Designing a minibinder against TonB

A lone phenylalanine stands out among the many arginines at this site on the target, the energy transducer TonB. All structures and binding effects described here come from a prediction model, not from experiments.

Target sequence: MIRPLPVRKFADLLPASTYRYPAKTTDRTTPGRPASGARHEAGEAARREEVAHVQTIVRLVALAAFESMSGVRPVHQLARWLEASQYEKLRCRVALINATQPDDGSRSHRNTSIRRTRLCPVATGAYEASLVVAENNRVRAAALRVERRHGHWTVVDLQLG

Starting binder, 83 residues: MRYLIQLLDEDGRLLAEREVDADDSPDAIQRAFDSLMDEAQRYDLPDEVFAVLALIQARIARGERFPGPVTAPGVRVVPRPDR

A model of the two together, with the target as the first chain:
Amino acid sequence: MIRPLPVRKFADLLPASTYRYPAKTTDRTTPGRPASGARHEAGEAARREEVAHVQTIVRLVALAAFESMSGVRPVHQLARWLEASQYEKLRCRVALINATQPDDGSRSHRNTSIRRTRLCPVATGAYEASLVVAENNRVRAAALRVERRHGHWTVVDLQLG
Amino acid sequence: MRYLIQLLDEDGRLLAEREVDADDSPDAIQRAFDSLMDEAQRYDLPDEVFAVLALIQARIARGERFPGPVTAPGVRVVPRPDR
Repeated sequence: MIRPLPVRKFADLLPASTYRYPAKTTDRTTPGRPASGARHEAGEAARREEVAHVQTIVRLVALAAFESMSGVRPVHQLARWLEASQYEKLRCRVALINATQPDDGSRSHRNTSIRRTRLCPVATGAYEASLVVAENNRVRAAALRVERRHGHWTVVDLQLG
Repeated sequence: MRYLIQLLDEDGRLLAEREVDADDSPDAIQRAFDSLMDEAQRYDLPDEVFAVLALIQARIARGERFPGPVTAPGVRVVPRPDR
């Protein structure tokens, strides 16, 4: 019997319903704001909220990608977050790992944990991310490019180290 | 284009380096970066070095060029023209 994996649904790992994209870079709707510096501060707050939101997404997507490579997560759960070409690339890599690596179910279940996340804006609506994860006795890393498309963030490039 | 990817200590001293040919097979490029990651682990380098290496690999895999030398914490990329 294949040991059931205690992996939660991918959607349960993302803060989809509790995070709202801060689209109000000009949310100076309160009359009587005293200083012009408040507009500058509001723009920076909206940017920080977007960065925090995107950082959460990249952390969960990268973790799920490493989990799918280790066999603890069905890769199809990532399909809606990855551009089609990147999803197919990951799916093929997972299939190759599964075909070539004997697995008794216990060795691939050492927890993958994120040690570091870095996010860099590269254009309006685009970020480049890097993550460092611990896996067994090895440090691994991932690089992602994430773009806002049709009101949501999509991973358009995924490099797993 | 070929690149020399260098690992540096905090004083800027060279610890290890590998040549990476962007036109090589994906397996050859991956082996070079796996070897750099192994050296980074051997020298107990900070986590940021691993993150930077992944970013460099991703850009090379996308066909993006580094037009001149680039230094990030613990890593230097030196473009080497094809000759």

Each mutant edits the binder and is compared with the working design, the best so far.

Q: What follows from glutamine 41 to alanine with alanine 51 to leucine? Gln41, in helix 1, hydrogen bonds to the target backbone at Asn137 and Val139; Ala51, in helix 2, grazes target Ser130, Val132 and Ala141.

A: The calculation disfavors the pair. The pose shifts and Leu51 settles against target Arg116 and Ser130 through Val132, but Ala41 has no lasting contact. The lost hydrogen bonds may outweigh the added packing.

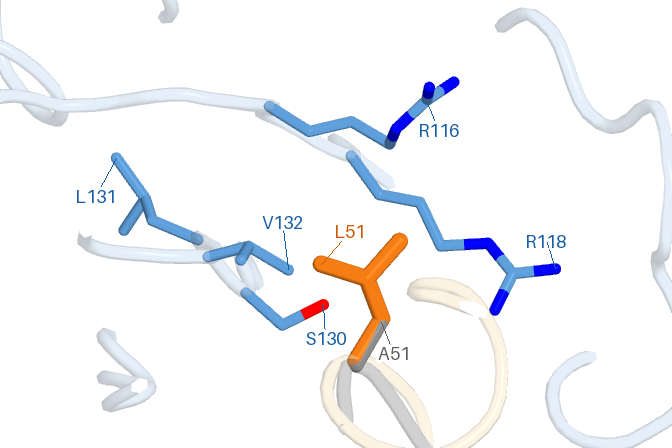
Alanine 51 to leucine near target Arg116, Ser130 and Val132, with the old binder overlaid on the new pose (old side chain gray, new orange, target blue). The close-ups each come from a single predicted structure, whose polar contacts are dashed; the text counts only contacts that most of the models share.

Q: How about glutamine 30 to serine with alanine 58 to aspartate? Gln30, in helix 1, brushes target Gln159 and Leu160; Ala58, in helix 2, rests on that same glutamine.

A: This mutant is predicted to be strongly deleterious. No reliable pose emerges, so contacts cannot explain why.

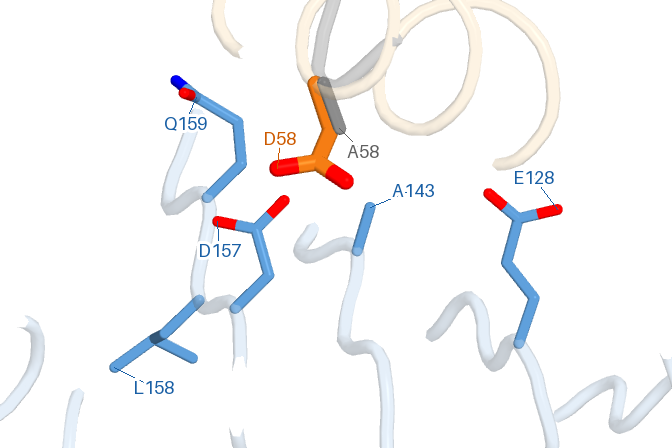
Alanine 58 to aspartate, overlaid on the earlier pose near target Glu128, Asp157 and Gln159.

Q: What of aspartate 34 to asparagine with leucine 55 to glutamate? Asp34, in helix 1, has no steady partner; Leu55, in helix 2, lies against target Ser130 and Ala143.

A: The edits are predicted to destabilize the complex. Asn34 reaches target Arg140 and Glu55 pairs with target Arg118, but the salt bridge may not repay the cost of removing water from a charge.

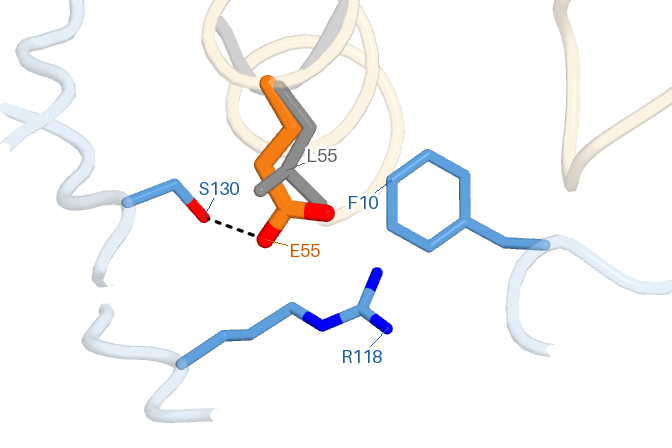
Leucine 55 to glutamate near target Phe10, Arg118 and Ser130, with the old binder overlaid.

Q: And glutamine 41 to glutamate with glutamine 57 to tyrosine? Gln41 bonds to the target backbone; Gln57, in helix 2, touches target Gln159.

A: The calculation heavily disfavors them. Tyr57 keeps its partner, but Glu41 loses the hydrogen bonds, probably because a carboxylate cannot donate them as an amide does.

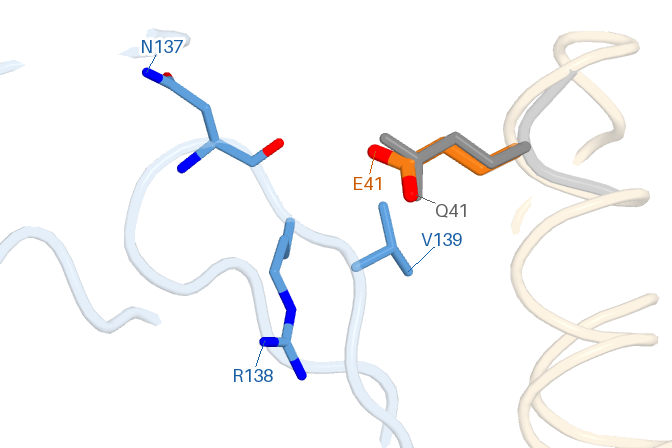
Glutamine 41 to glutamate beside target Asn137, Arg138 and Val139.

Q: What happens when methionine 37 to phenylalanine accompanies alanine 51 to leucine? Met37, in helix 1, and Ala51 both only skim the target around Ala141.

A: This pair is predicted to be beneficial and enters the working design. Phe37 covers target Ala141 and Gly161, Leu51 packs as before, and a shifted pose brings binder Ile56 and Phe66 onto target Phe10. Larger hydrophobic side chains plausibly fill spare room. Leu51 also appears in a disfavored mutant, so its companion edit matters.

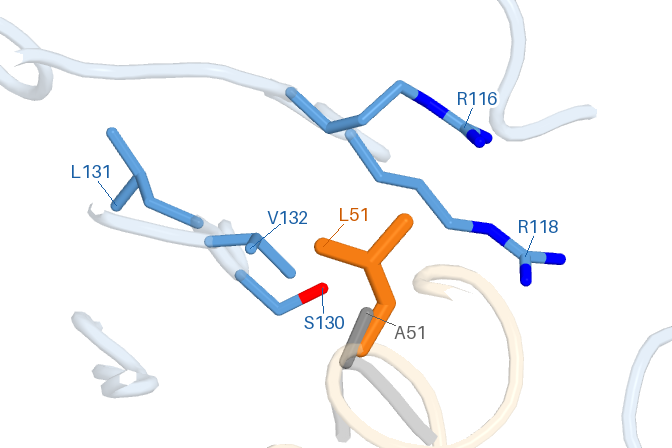
Alanine 51 to leucine near target Arg116, Ser130 and Val132, with the old binder overlaid.

Q: How do phenylalanine 33 to lysine and valine 52 to aspartate fare? Phe33, in helix 1, has no stable target contact; Val52, in helix 2, grazes target Phe10 and Arg118.

A: They are predicted to stabilize the complex, and both are kept. Lys33 hydrogen bonds to target Gln159, while Asp52 touches target Phe10 and forms a salt bridge with Arg118. Either new polar link could contribute.

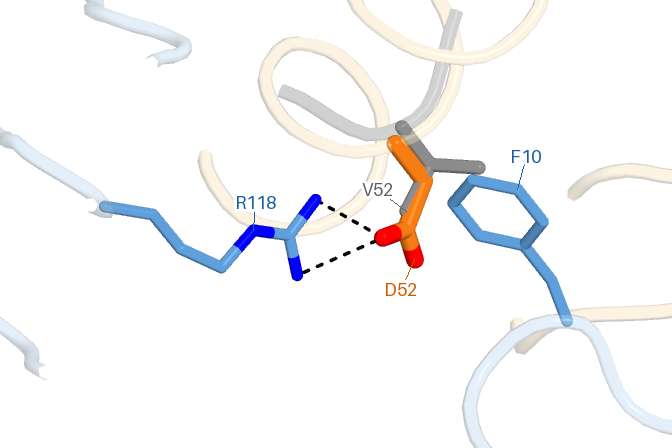
Valine 52 to aspartate beside target Phe10 and Arg118.

Q: What about glutamine 41 to asparagine with threonine 71 to valine? Gln41 now bonds to the backbone of target Val139. Thr71, in strand 3, contacts target Val7 and Lys9 and pairs backbones with Arg8 and Phe10.

A: Favored by the calculation, this mutant becomes the working design. Asn41 retains the hydrogen bond and adds packing against target Arg138. Val71 keeps the same contacts and may suit the strand's nonpolar packing, though neither edit is tested alone.

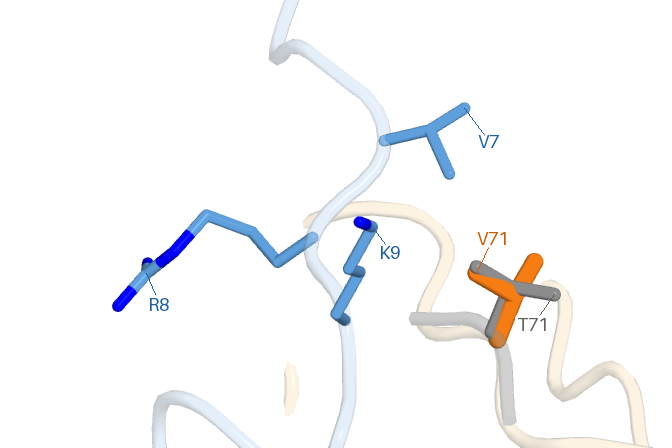
Threonine 71 to valine beside target Val7, Arg8 and Lys9.

Q: What comes of asparagine 41 to histidine with alanine 58 to proline? Asn41 engages target Arg138 and Val139; Ala58 rests on target Gln159.

A: A large destabilization is predicted. His41 bonds to target Asn137 instead of Val139, and binder Lys33 loses its hydrogen bond. Pro58 keeps its contact but probably strains helix 2.

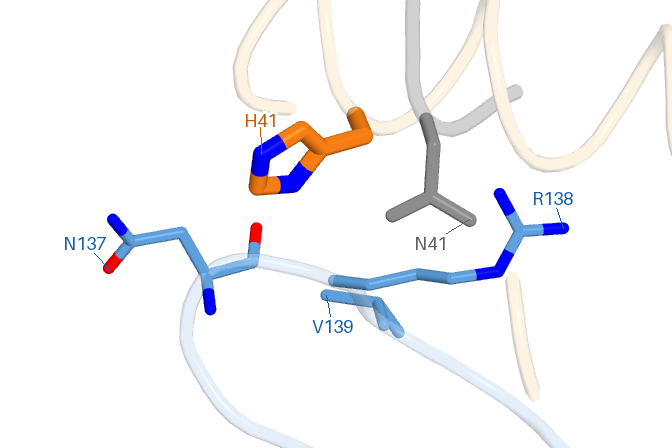
Asparagine 41 to histidine beside target Asn137, Arg138 and Val139.

Q: How about glycine 68 to histidine with valine 70 to methionine? Gly68, in a loop, scarcely reaches target Leu5; Val70, in strand 3, sits against target Phe10 and Leu13.

A: The edits are predicted to be about neutral and are not kept. His68 meets target Pro6, and Met70 seems simply to do valine's job.

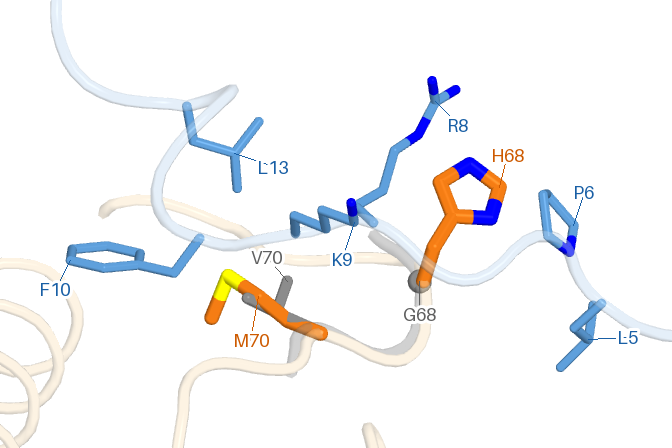
Valine 70 to methionine and glycine 68 to histidine near target Pro6, Phe10 and Leu13.

Q: And arginine 62 to phenylalanine with valine 71 to leucine? Arg62, in helix 2, bridges target Glu128 and Asp157 near the like-charged Arg145; Val71 lies along target residues 7 to 10.

A: The calculation strongly disfavors this mutant. Phe62 leans on target Arg145 and Asp157 but cannot form salt bridges, and Leu71 loses steady contact. Either loss could be responsible.

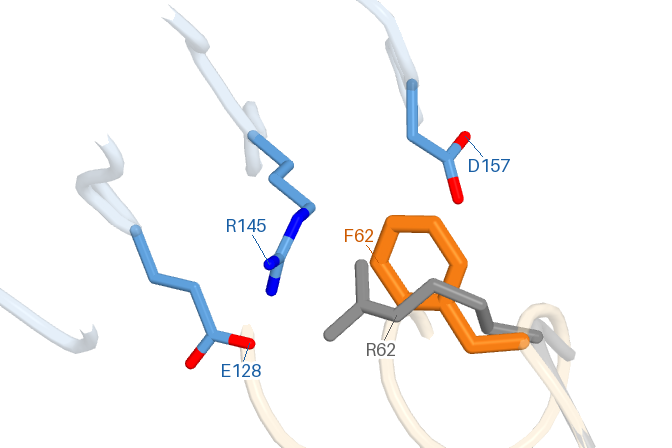
Arginine 62 to phenylalanine beside target Glu128, Arg145 and Asp157.

Q: What of aspartate 47 to leucine with phenylalanine 66 to threonine? Asp47, in helix 2, pairs with target Arg115 and Arg116; Phe66, in the loop, now touches target Leu13.

A: The combination is predicted to be deleterious. Leu47 offers only packing, against target Arg116 and Val139, and Thr66 disengages. Giving up both polar bonding and aromatic contact is the likely cost.

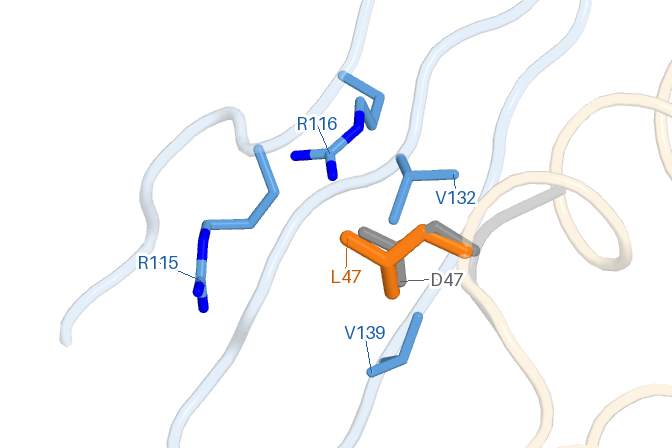
Aspartate 47 to leucine near target Arg115, Arg116 and Val139.

Q: How do leucine 55 to valine and alanine 72 to leucine fare? Leu55 now contacts target Phe10 and Glu128; Ala72, in strand 3, brushes that phenylalanine.

A: They are disfavored by the calculation. Val55 keeps target Phe10 but seems too short to reach Glu128, while Leu72 gains no firm contact.

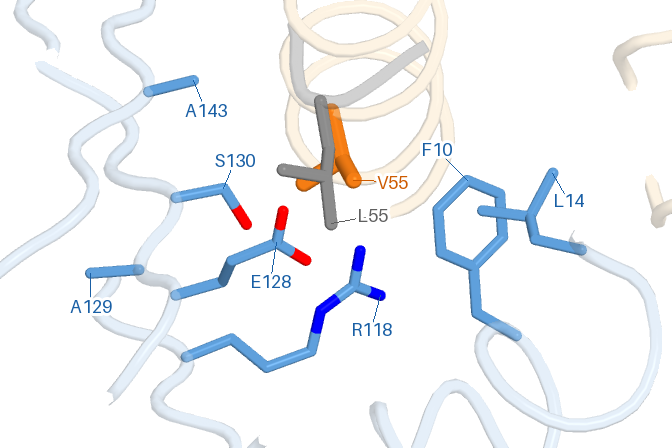
Leucine 55 to valine near target Phe10, Glu128 and Ser130.

Q: What follows from aspartate 47 to asparagine with phenylalanine 50 to tyrosine? Asp47 bridges target Arg115 and Arg116; Phe50, in helix 2, covers target Val139 and Ala141.

A: The predicted effect is roughly neutral, so the working design stands. Asn47 hydrogen bonds to target Arg115, and Tyr50 preserves the ring's contacts, adding target Val132. Polarity without charge may suffice at binder position 47, unless the tyrosine masks a loss.

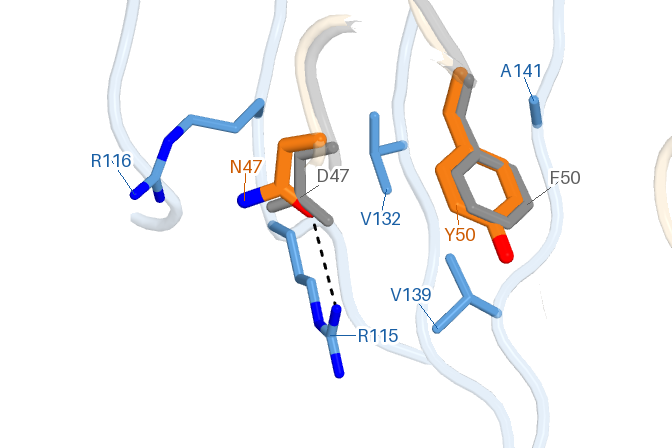
Aspartate 47 to asparagine and phenylalanine 50 to tyrosine near target Arg115, Val132 and Val139.

Q: What about lysine 33 to glutamate with phenylalanine 66 to isoleucine? Lys33 bonds to target Gln159, and Phe66 lies on target Leu13.

A: This mutant is predicted to destabilize the complex. Glu33 finds no steady partner and Ile66 only grazes the leucine, suggesting that neither replaces the lost interaction.

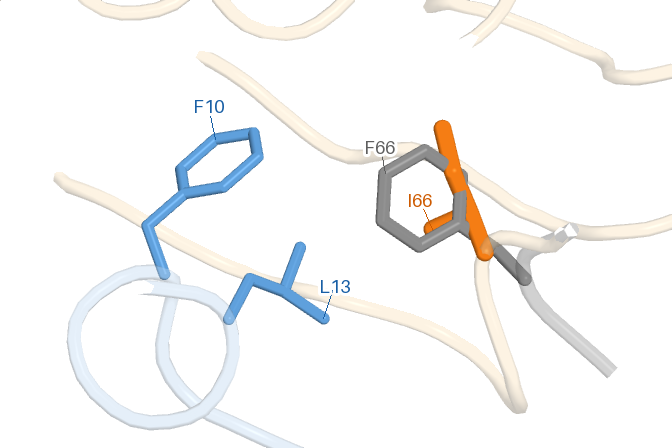
Phenylalanine 66 to isoleucine near target Phe10 and Leu13.

Q: And alanine 54 to leucine with proline 67 to arginine? Ala54, in helix 2, skims target Ser130 and Ala141 through Ala143; Pro67, in the loop, rests on target Leu5.

A: The pair is predicted to be severely deleterious. Leu54 presses against target Ala141 through Ala143 and Gln159, but binder Leu51 loses its backbone hydrogen bonds and Arg67 makes no lasting contact. The added bulk may wedge helix 2 away, or the loop may need its proline.

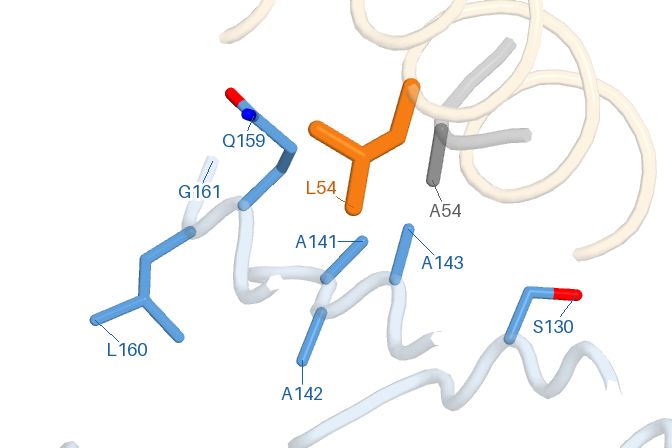
Alanine 54 to leucine near target Ala141, Ala143 and Gln159.

The best design, strongly favored over the start by the calculation, carries Lys33, Phe37, Asn41, Leu51, Asp52 and Val71.

Final binder: MRYLIQLLDEDGRLLAEREVDADDSPDAIQRAKDSLFDEANRYDLPDEVFLDLALIQARIARGERFPGPVVAPGVRVVPRPDR

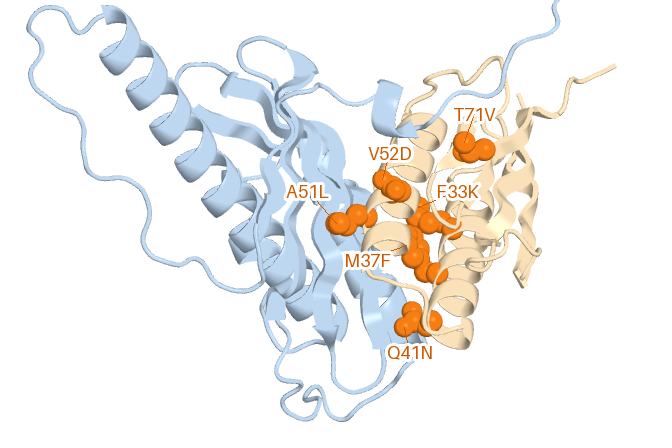
The final complex, with the target pale blue, the binder pale orange and changed side chains as orange spheres.

The predictions favor a hydrophobic center, with binder Phe37, Phe50 and Leu51 on the target's strands, and binder Leu55, Ile56, Phe66 and Val70 around target Phe10 and Leu13. Binder Pro67 and Val71 hold the target's N-terminal stretch. Tyrosine at binder position 50 and methionine at 70 appear tolerated.

Around this center they favor matched polar groups on the binder: an amide at 41 for the target backbone, lysine at 33, acids at 38, 48 and 52 and an acid or amide at 47 for target arginines, and arginines at 59 and 62 for target acids.

Because the edits come in pairs, individual blame is uncertain. Still, the predictions argue against bulk at binder position 54, a shorter or charged residue at 55, aspartate or proline at 58, leucine at 71, and removing the amide at 41, the charge at 62 or the ring at 66.